Substitutions in a minibinder against a TIGR03086 family protein

The target is a TIGR03086 family protein from Actinomycetes: MDDLLRLDACALAEIRRVVDGIRSAEWEQPTPCAGWSVRALVEHMTTEHVAICGGTRPEGDPVRAFGLAADRWLAFFTGRTDPVLVPSSQTEQSVRTVLTVHLADMVIHRWDLLTSLGREARVPEDLLVASEAVAVRATDPRSPLVGEGRAYRPALPADPGDDRIAALVRRYGRDPHWRPA

Starting binder: MPRKKLELPENGSLFPPEIEHRLYKSEDDAVEAFLRAAGYDVDEITDEEFQAAKDYLRGIKQFFNELNEDDGDDR

Here is the predicted structure of the unmutated complex.
């Protein structure tokens, strides 16, 4: 379905804009991903994109490398209908499943970067709706992703004063008021 | 030199990196590949740490499989 690829491309474009705006002094700032600097998070995402598509990680400047890996991701999924091997699961997954998980991952990591940089930005409505749908599944207390030693910390308690982005951030176990120490 | 203790990413990505884009012969081989790609010396990883990495990856696998099944059933 081309609409899901459009949404995923939108998520990549939004986070790429944040990556393009990282100043030289900001690369070593901490992120809400415990133990990871801005540099580490950007390089991690570059490596993830290459891991799914196969091939050699782009060399050079981290902004350029991230952009090239994002371009490869989109090219890899353009017109693709065959299942995709996801190395972390050691199984083939549908294009729909991979793109759905990926767009949500990009939305929350974009927030991780923005808060590390002391910036805010909106999320397009249809992308936010898609990301919220994934978050409900991924961050359910019974989800296999949630808990000690798992990919996600438990969701923080809801706050009625939150906007939708802050609420999403809490679902992912992140403090929407987090900032670098 | 002190060994690198296992630190599994929290609030990280569901696509943790692998050295190679392929199927491994066993789950343990895939866990070893994950640990090596993350910079660990597998020979120094304790049985408890290895099991923690395995459980971490099993959670990710289970989530992908559950979501993939829902997409295929139209329900």
């Amino acid at each position: 379905m081309d609409d899901l690829l459009r949404l995923d491309a939108c998520a990549l474009a939004e986070i790429r804009r944040v990556v393009d705006g990282i100043r030289s002094a900001e690369w070593e700032q901490p992120t809400p991903c415990a133990g990871w600097s801005v540099r580490a998070l950007v390089e991690h995402m570059t490596t993830e994109h290459v891991a799914i598509c196969g091939g050699t990680r782009p060399e050079g400047d981290p902004v350029r490398a991230f952009g090239l890996a994002a371009d490869r991701w989109l090219a890899f999924f353009t017109g693709r209908t065959d299942p995709v091997l996801v190395p972390s699961s050691q199984t083939e997954q549908s294009v729909r499943t991979v793109l759905t998980v990926h767009l949500a991952d990009m939305v929350i990591h974009r927030w991780d970067l923005l808060t590390s940089l002391g910036r805010e930005a909106r999320v397009p409505e249809d992308l936010l709706v898609a990301s919220e749908a994934v978050a409900v599944r991924a961050t359910d207390p019974r989800s296999p992703l949630v808990g000690e030693g798992r990919a996600y910390r438990p969701a923080l308690p809801a706050d009625p004063g939150d906007d939708r982005i802050a609420a999403l951030v809490r679902r992912y176990g992140r403090d929407p008021h987090w900032r670098p120490a | 030199m002190p060994r690198k203790k296992l630190e599994l990413p929290e609030n990280g990505s569901l696509f943790p990196p692998e050295i190679e884009h392929r199927l491994y012969k066993s789950e343990d081989d895939a866990v070893e590949a994950f640990l090596r790609a993350a910079g660990y010396d597998v020979d120094e990883i304790t049985d408890e740490e290895f099991q923690a990495a395995k459980d971490y990856l099993r959670g990710i696998k289970q989530f992908f499989n559950e979501l993939n099944e829902d997409d295929g059933d139209d329900r």

All structures and effects on binding below are computational predictions rather than measurements.

1. L8A/Y56H. The binder's Leu8 grazes target Gly149, and its Tyr56 rests against target Arg150 and Ala151. Weaker binding is computed, so the starting binder remains the template, the design each variant builds on. His56 keeps both contacts and adds a hydrogen bond to the target's Gly149 backbone, but binder Phe15 and Pro17 lose some packing, which may outweigh it.

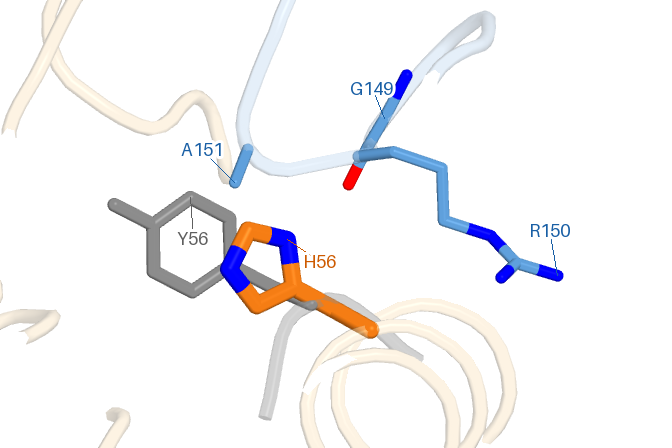
Y56H near target Gly149, Arg150 and Ala151, with the old side chain gray, the new one orange and target residues blue. These views use one predicted model apiece and draw its polar contacts as dashes; the discussion ignores those that don't recur across predictions.

2. F15P/L67I. The binder's Phe15 nestles among target Glu48, Ile52, Val86, Val98, Val101 and His102, while its Leu67 meets target Thr97. The variant is predicted to underperform the template. Ile67 keeps its contact, but Pro15 finds no lasting partner and neighboring Leu14 loses packing. Emptying a largely hydrophobic pocket is the likely cost.

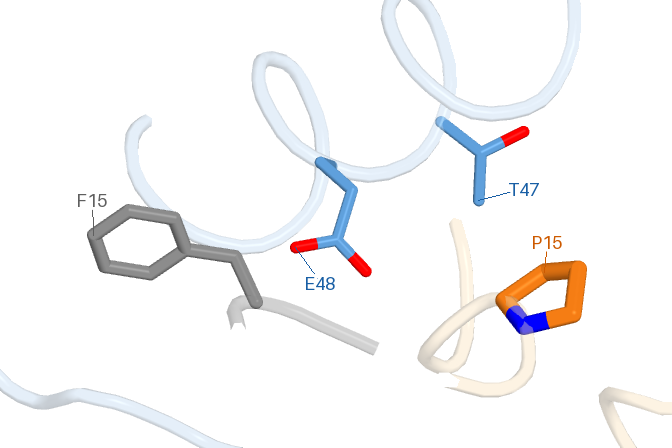
F15P near target Thr47 and Glu48, with the old binder laid onto the new pose.

3. G59F/E66D/L67H. Binder Gly59 and Glu66 skim the target around Pro144, and binder Leu67 touches target Thr97. Modelled affinity trails the template's by a wide margin. The variant cannot be placed reliably, so contacts offer no explanation, though a phenyl ring may not fit where glycine sat.

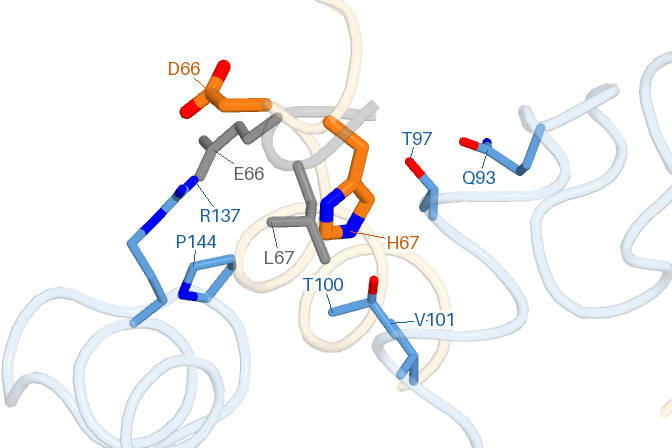
L67H and E66D overlaid on the earlier pose, near target Thr97, Arg137 and Pro144.

4. Y24N/K61N/D70E. Binder Tyr24 lies against target Gln90 and hydrogen-bonds to it through its backbone. Binder Lys61 meets target Ser89, and binder Asp70 forms a salt bridge with target Arg137. The prediction is that this variant binds worse. Glu70 preserves the bridge and Asn61 gains hydrogen bonds, but Asn24 hardly reaches Gln90, and binder Arg22 loses its bond there too. The loop has probably loosened.

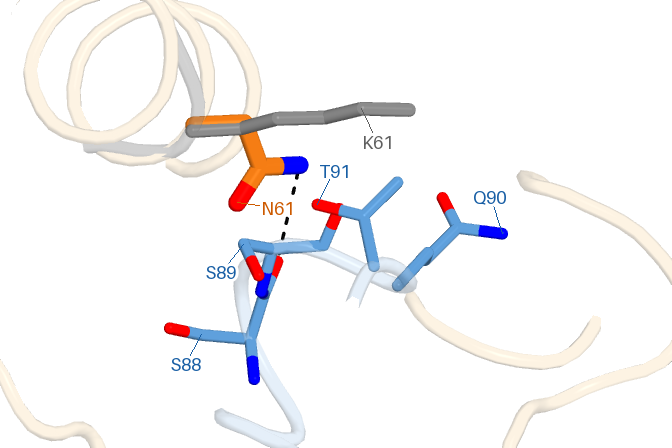
K61N beside target Ser88, Ser89, Gln90 and Thr91.

5. L14K/L67F. Binder Leu14 contacts target Val101, Leu145 and Tyr152, with a backbone bond to Ser88; binder Leu67 touches target Thr97. These substitutions leave predicted binding about as it is, and the template stays. Lys14 keeps the packing and gains a salt bridge to target Asp105, and Phe67 covers more surface. Losing the Ser88 bond and some packing by binder Phe63 and Asn68 may cancel those gains.

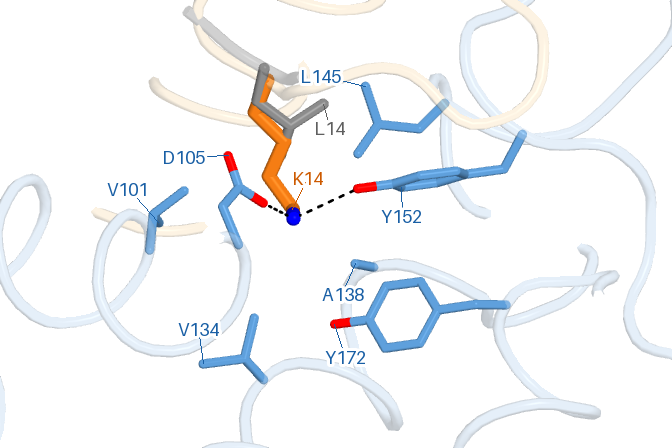
L14K among target Val101, Asp105, Leu145 and Tyr152.

6. A30H/N65D. Binder Ala30 touches target Gln90, and binder Asn65 hydrogen-bonds to target Gln93. Tighter binding is computed, and this becomes the template. His30 adds contact with target Ser88 and a bond to the Pro87 backbone, while Asp65 bonds to both Thr91 and Gln93 of the target. Carboxylates are good hydrogen-bond acceptors, which may help here, but either substitution could be responsible.

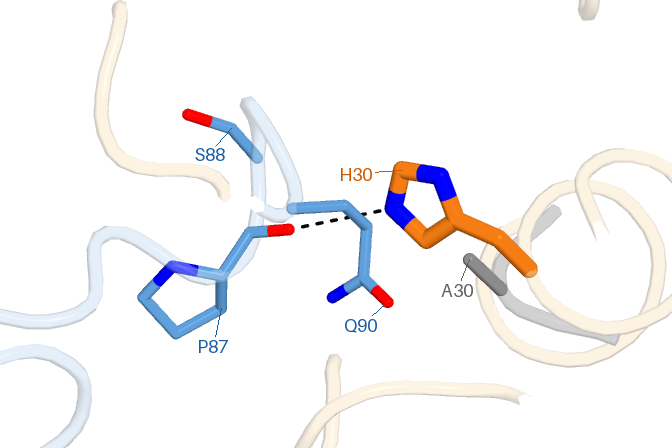
A30H beside target Pro87, Ser88 and Gln90.

7. R22H/I60L/F64R. Binder Arg22 makes a backbone bond to target Gln90, and binder Ile60 brushes target Ser88 and Leu145. The binder's Phe64 sits against target Val86, Ser89, Gln93, Thr97 and Val101. The variant is expected to fall far short of the template. No dependable bound arrangement emerges. I suspect the charge introduced into Phe64's partly hydrophobic site, though it is not tested alone.

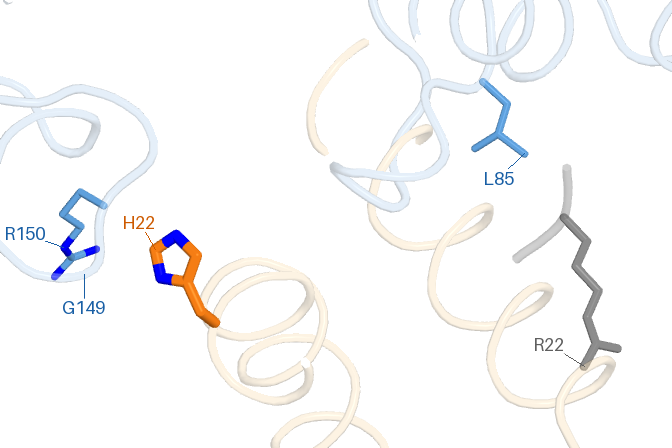
R22H overlaid on the earlier pose, with target Leu85, Gly149 and Arg150.

8. G12A/Y56M. Binder Gly12 lightly contacts target Asp105, Ala151 and Tyr152, and binder Tyr56 rests on target Arg150 and Ala151. Predicted affinity is below the template's. Met56 keeps those partners and Ala12 reaches target Trp36 and Arg174, but binder Leu14 and Phe15 lose contacts. Even a methyl group may shift this loop.

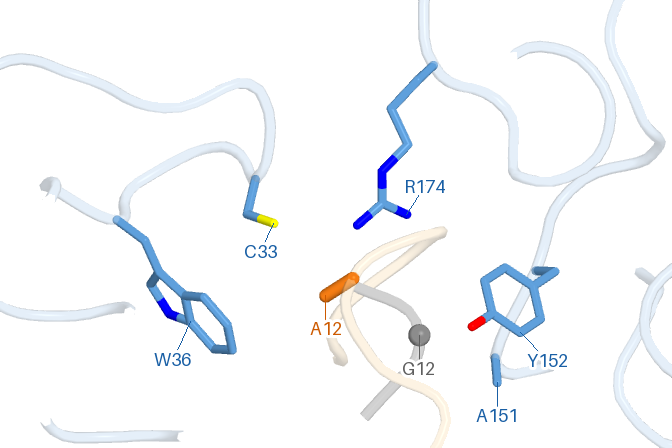
G12A near target Trp36, Ala151, Tyr152 and Arg174.

9. Y56F/D65F. Binder Tyr56 leans on target Arg150 and Ala151, while binder Asp65 bonds to target Thr91 and Gln93. With these substitutions, the modelled binder holds the target less well. Phe56 retains its packing, but Phe65 has no consistent partner and binder Asn68 loses contacts. The missing hydrogen bonds are the likelier cause.

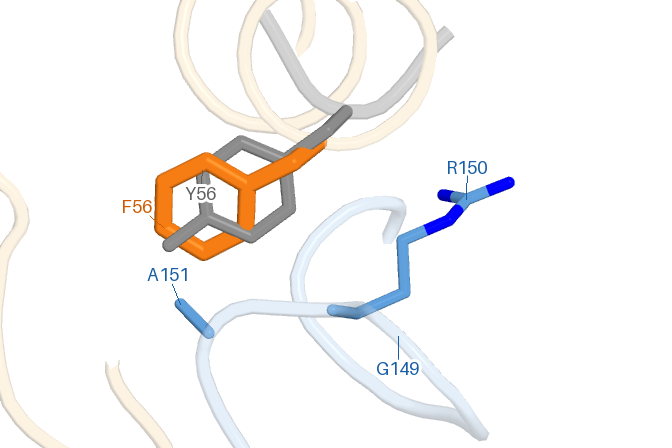
Y56F beside target Gly149, Arg150 and Ala151.

10. L8Y/K61E. Binder Leu8 grazes target Gly149, and binder Lys61 touches target Ser89. The pair weakens predicted binding. Tyr8 reaches target Ala151 and Glu61 adds target Thr91, yet binder Phe15 and Pro17 lose packing, as in variant 1. Gains at the edge apparently do not repay losses at the center.

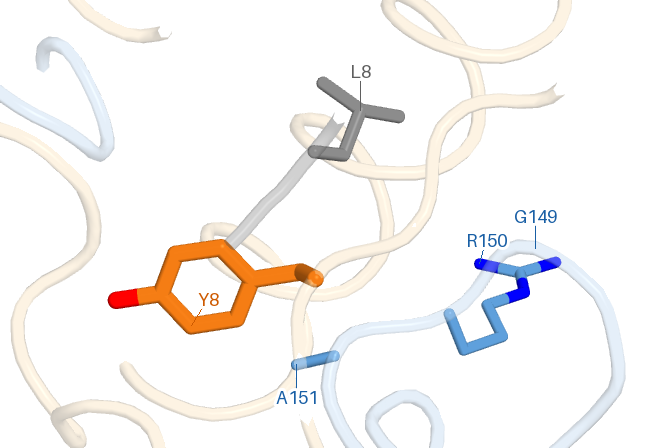
L8Y near target Gly149, Arg150 and Ala151.

11. E10Q/N11H/H30L. Binder Glu10 lies against target Arg153, and binder Asn11 makes a backbone bond to target Arg174. Binder His30 contacts target Pro87, Ser88 and Gln90. Binding is computed to tighten, making this the template. Gln10 adds bonds to the target's Gly147 and Arg150 backbones, plausibly because its amide can donate hydrogen bonds where a carboxylate cannot. His11 settles against target Cys33 and Trp36 and bonds backbone to backbone with Ala151. Leu30 keeps only Gln90, so His30's extra contacts seem dispensable.

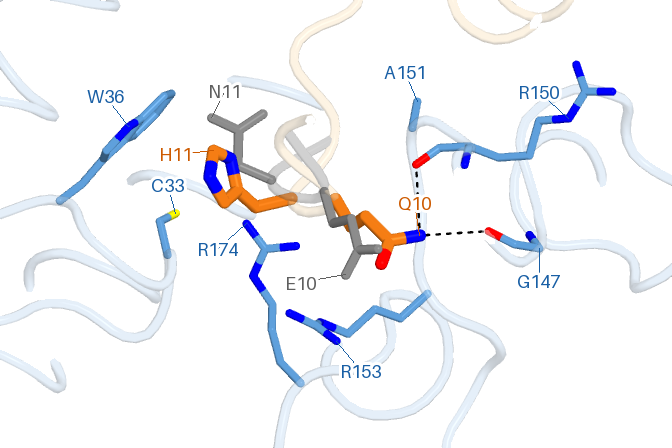
N11H and E10Q with target Cys33, Trp36, Gly147, Arg150 and Arg153.

12. S13E/D71N. Binder Ser13 hydrogen-bonds to target His44 and Glu48, while binder Asp71 bonds to target Ser94 and forms a salt bridge with Arg96. The variant is predicted to outbind the template and replaces it. Glu13 touches target Trp36 and bonds to His44 and His109, which may offset having the target's acidic Glu48 and Asp105 nearby. Asn71 stays against Arg96, trading its earlier bonds for one to target Thr97. Their contributions cannot be separated.

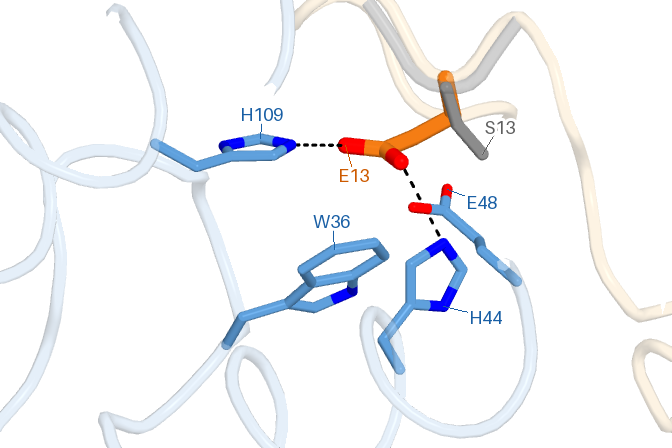
S13E among target Trp36, His44, Glu48 and His109.

13. E13K/H21D/F64L. Binder Glu13 bridges the two target histidines, and binder Phe64 covers the target's Val86/Val101 patch. Binder His21 contacts target Ile52, Gly54, Leu85 and Pro87 and bonds to the Ala51 and Ile52 backbones. Computed affinity trails the template's. Lys13 gains a salt bridge to target Glu48 but loses the histidine bonds, while Asp21 and Leu64 make only glancing contact. Losing both rings probably matters more than the new charge pair.

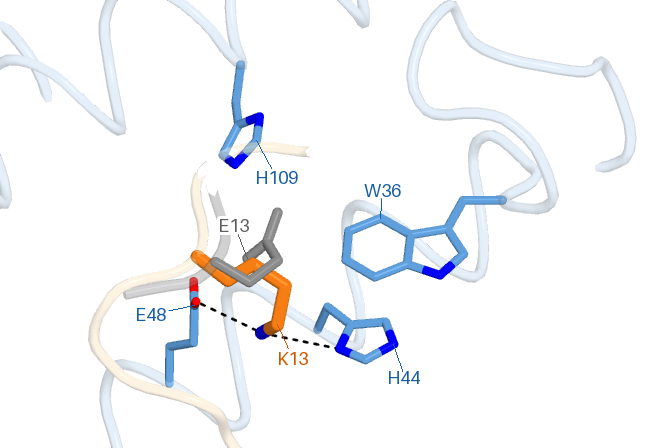
E13K among target Trp36, His44, Glu48 and His109.

14. E13Q/R22K/F64S. Binder Glu13 and Phe64 start from those same contacts, and binder Arg22 has its backbone bond to target Gln90. This variant is expected to bind worse. Lys22 keeps that bond, but Gln13 merely rests on target His44, and Ser64 scarcely reaches target Gln93 and Thr97. Lost hydrogen bonds and lost bulk could both contribute.

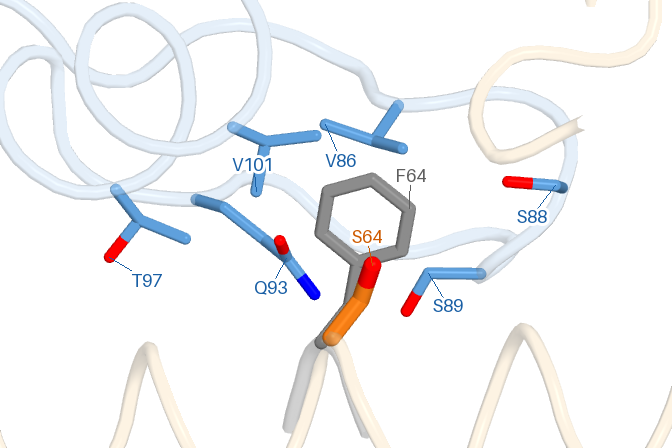
F64S facing target Val86, Gln93, Thr97 and Val101.

15. L30W/F64Y. Binder Leu30 touches target Gln90, and binder Phe64 fills its site by target Val86 and Val101. The substitutions weaken modelled binding. Tyr64 keeps all the same partners and Trp30 regains His30's contacts, so neither explains the result directly. Binder His21 does lose some hold on target Ala51 and Ile52, and the added hydroxyl may be awkward to bury.

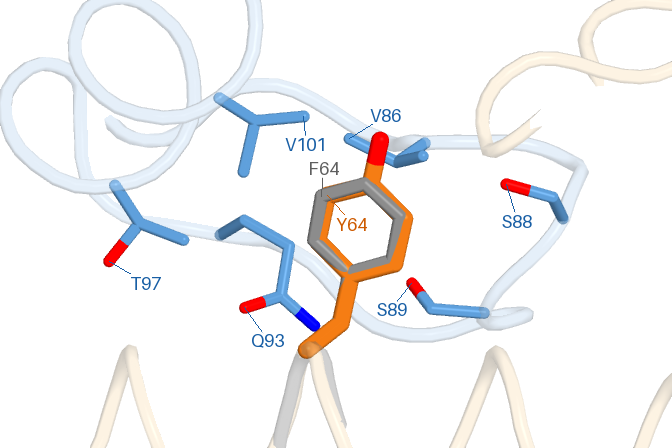
F64Y facing target Val86, Ser89, Gln93, Thr97 and Val101.

16. G12L/I19L. Binder Gly12 now bonds backbone to backbone with target Ala151, and binder Ile19 lies on target Pro87 and Ser88. Weaker binding is computed. Leu19 keeps its partners. Leu12 meets target Asp105 and Tyr152 but gives up the backbone bond, and binder Glu13 leaves target Trp36. Together with variant 8, this suggests the loop needs glycine's small size or flexibility.

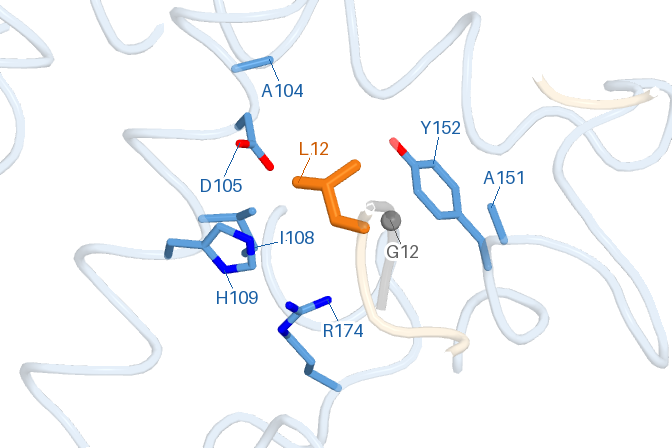
G12L near target Asp105, Ala151, Tyr152 and Arg174.

17. Y24G/Q62D. Binder Tyr24 makes a backbone bond to target Gln90, and binder Gln62 touches target Pro144. The variant is predicted to underperform the template badly. Asp62 keeps its contact, but Gly24 disengages, and binder Pro17 and His21 lose contacts too. As in variant 4, the tyrosine may be needed to hold the loop in shape.

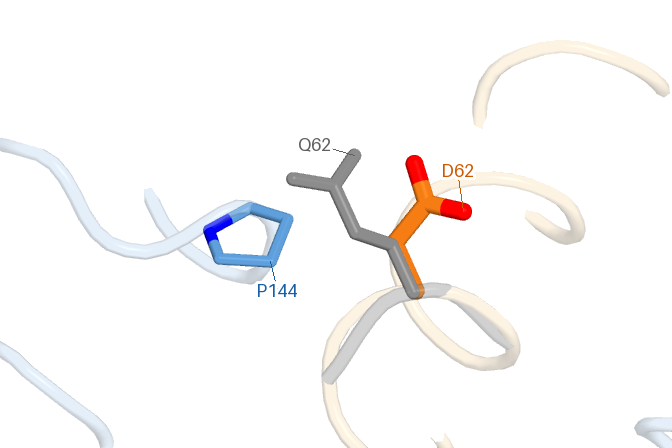
Q62D beside target Pro144.

The best design is variant 12, which carries E10Q/N11H/S13E/A30L/N65D/D71N and is predicted to bind far better than the starting binder: MPRKKLELPQHGELFPPEIEHRLYKSEDDLVEAFLRAAGYDVDEITDEEFQAAKDYLRGIKQFFDELNEDNGDDR

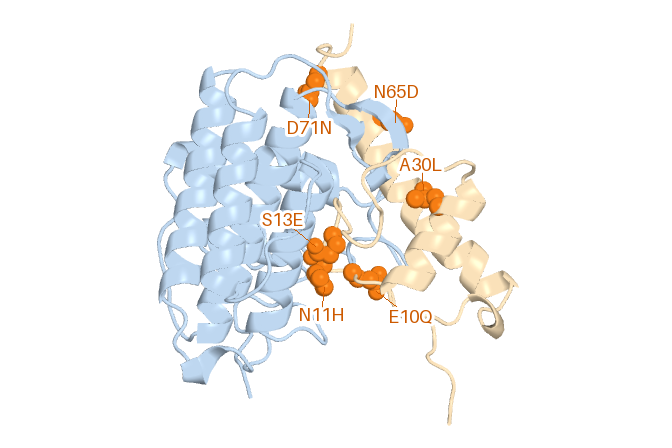
The final complex, with the target pale blue, the binder pale orange and side chains that differ from the start as orange spheres.

The predictions favor a binder that grips this target with a loop and a helix, though no substitution was tested alone. In the loop, they favor Phe15 in the pocket by target Ile52, Val98 and Val101, His21 against target Ile52 and Leu85, and Tyr24 beside target Gln90. They also favor an amide at binder position 10 for the target's backbone, histidine at 11 against target Trp36, glycine at 12, and glutamate at 13 between target His44 and His109. On the helix, they favor Phe64 over target Val86 and Val101, with hydrogen-bonding side chains at 65 and 71 for target Thr91, Gln93 and Thr97. Tyr56 is worth keeping, since every variant replacing it does worse.

What they disfavor is shrinking the anchoring rings, putting charged or polar groups at binder position 64, adding a side chain at 12, and gaining peripheral contacts while the loop around Phe15 loses its own.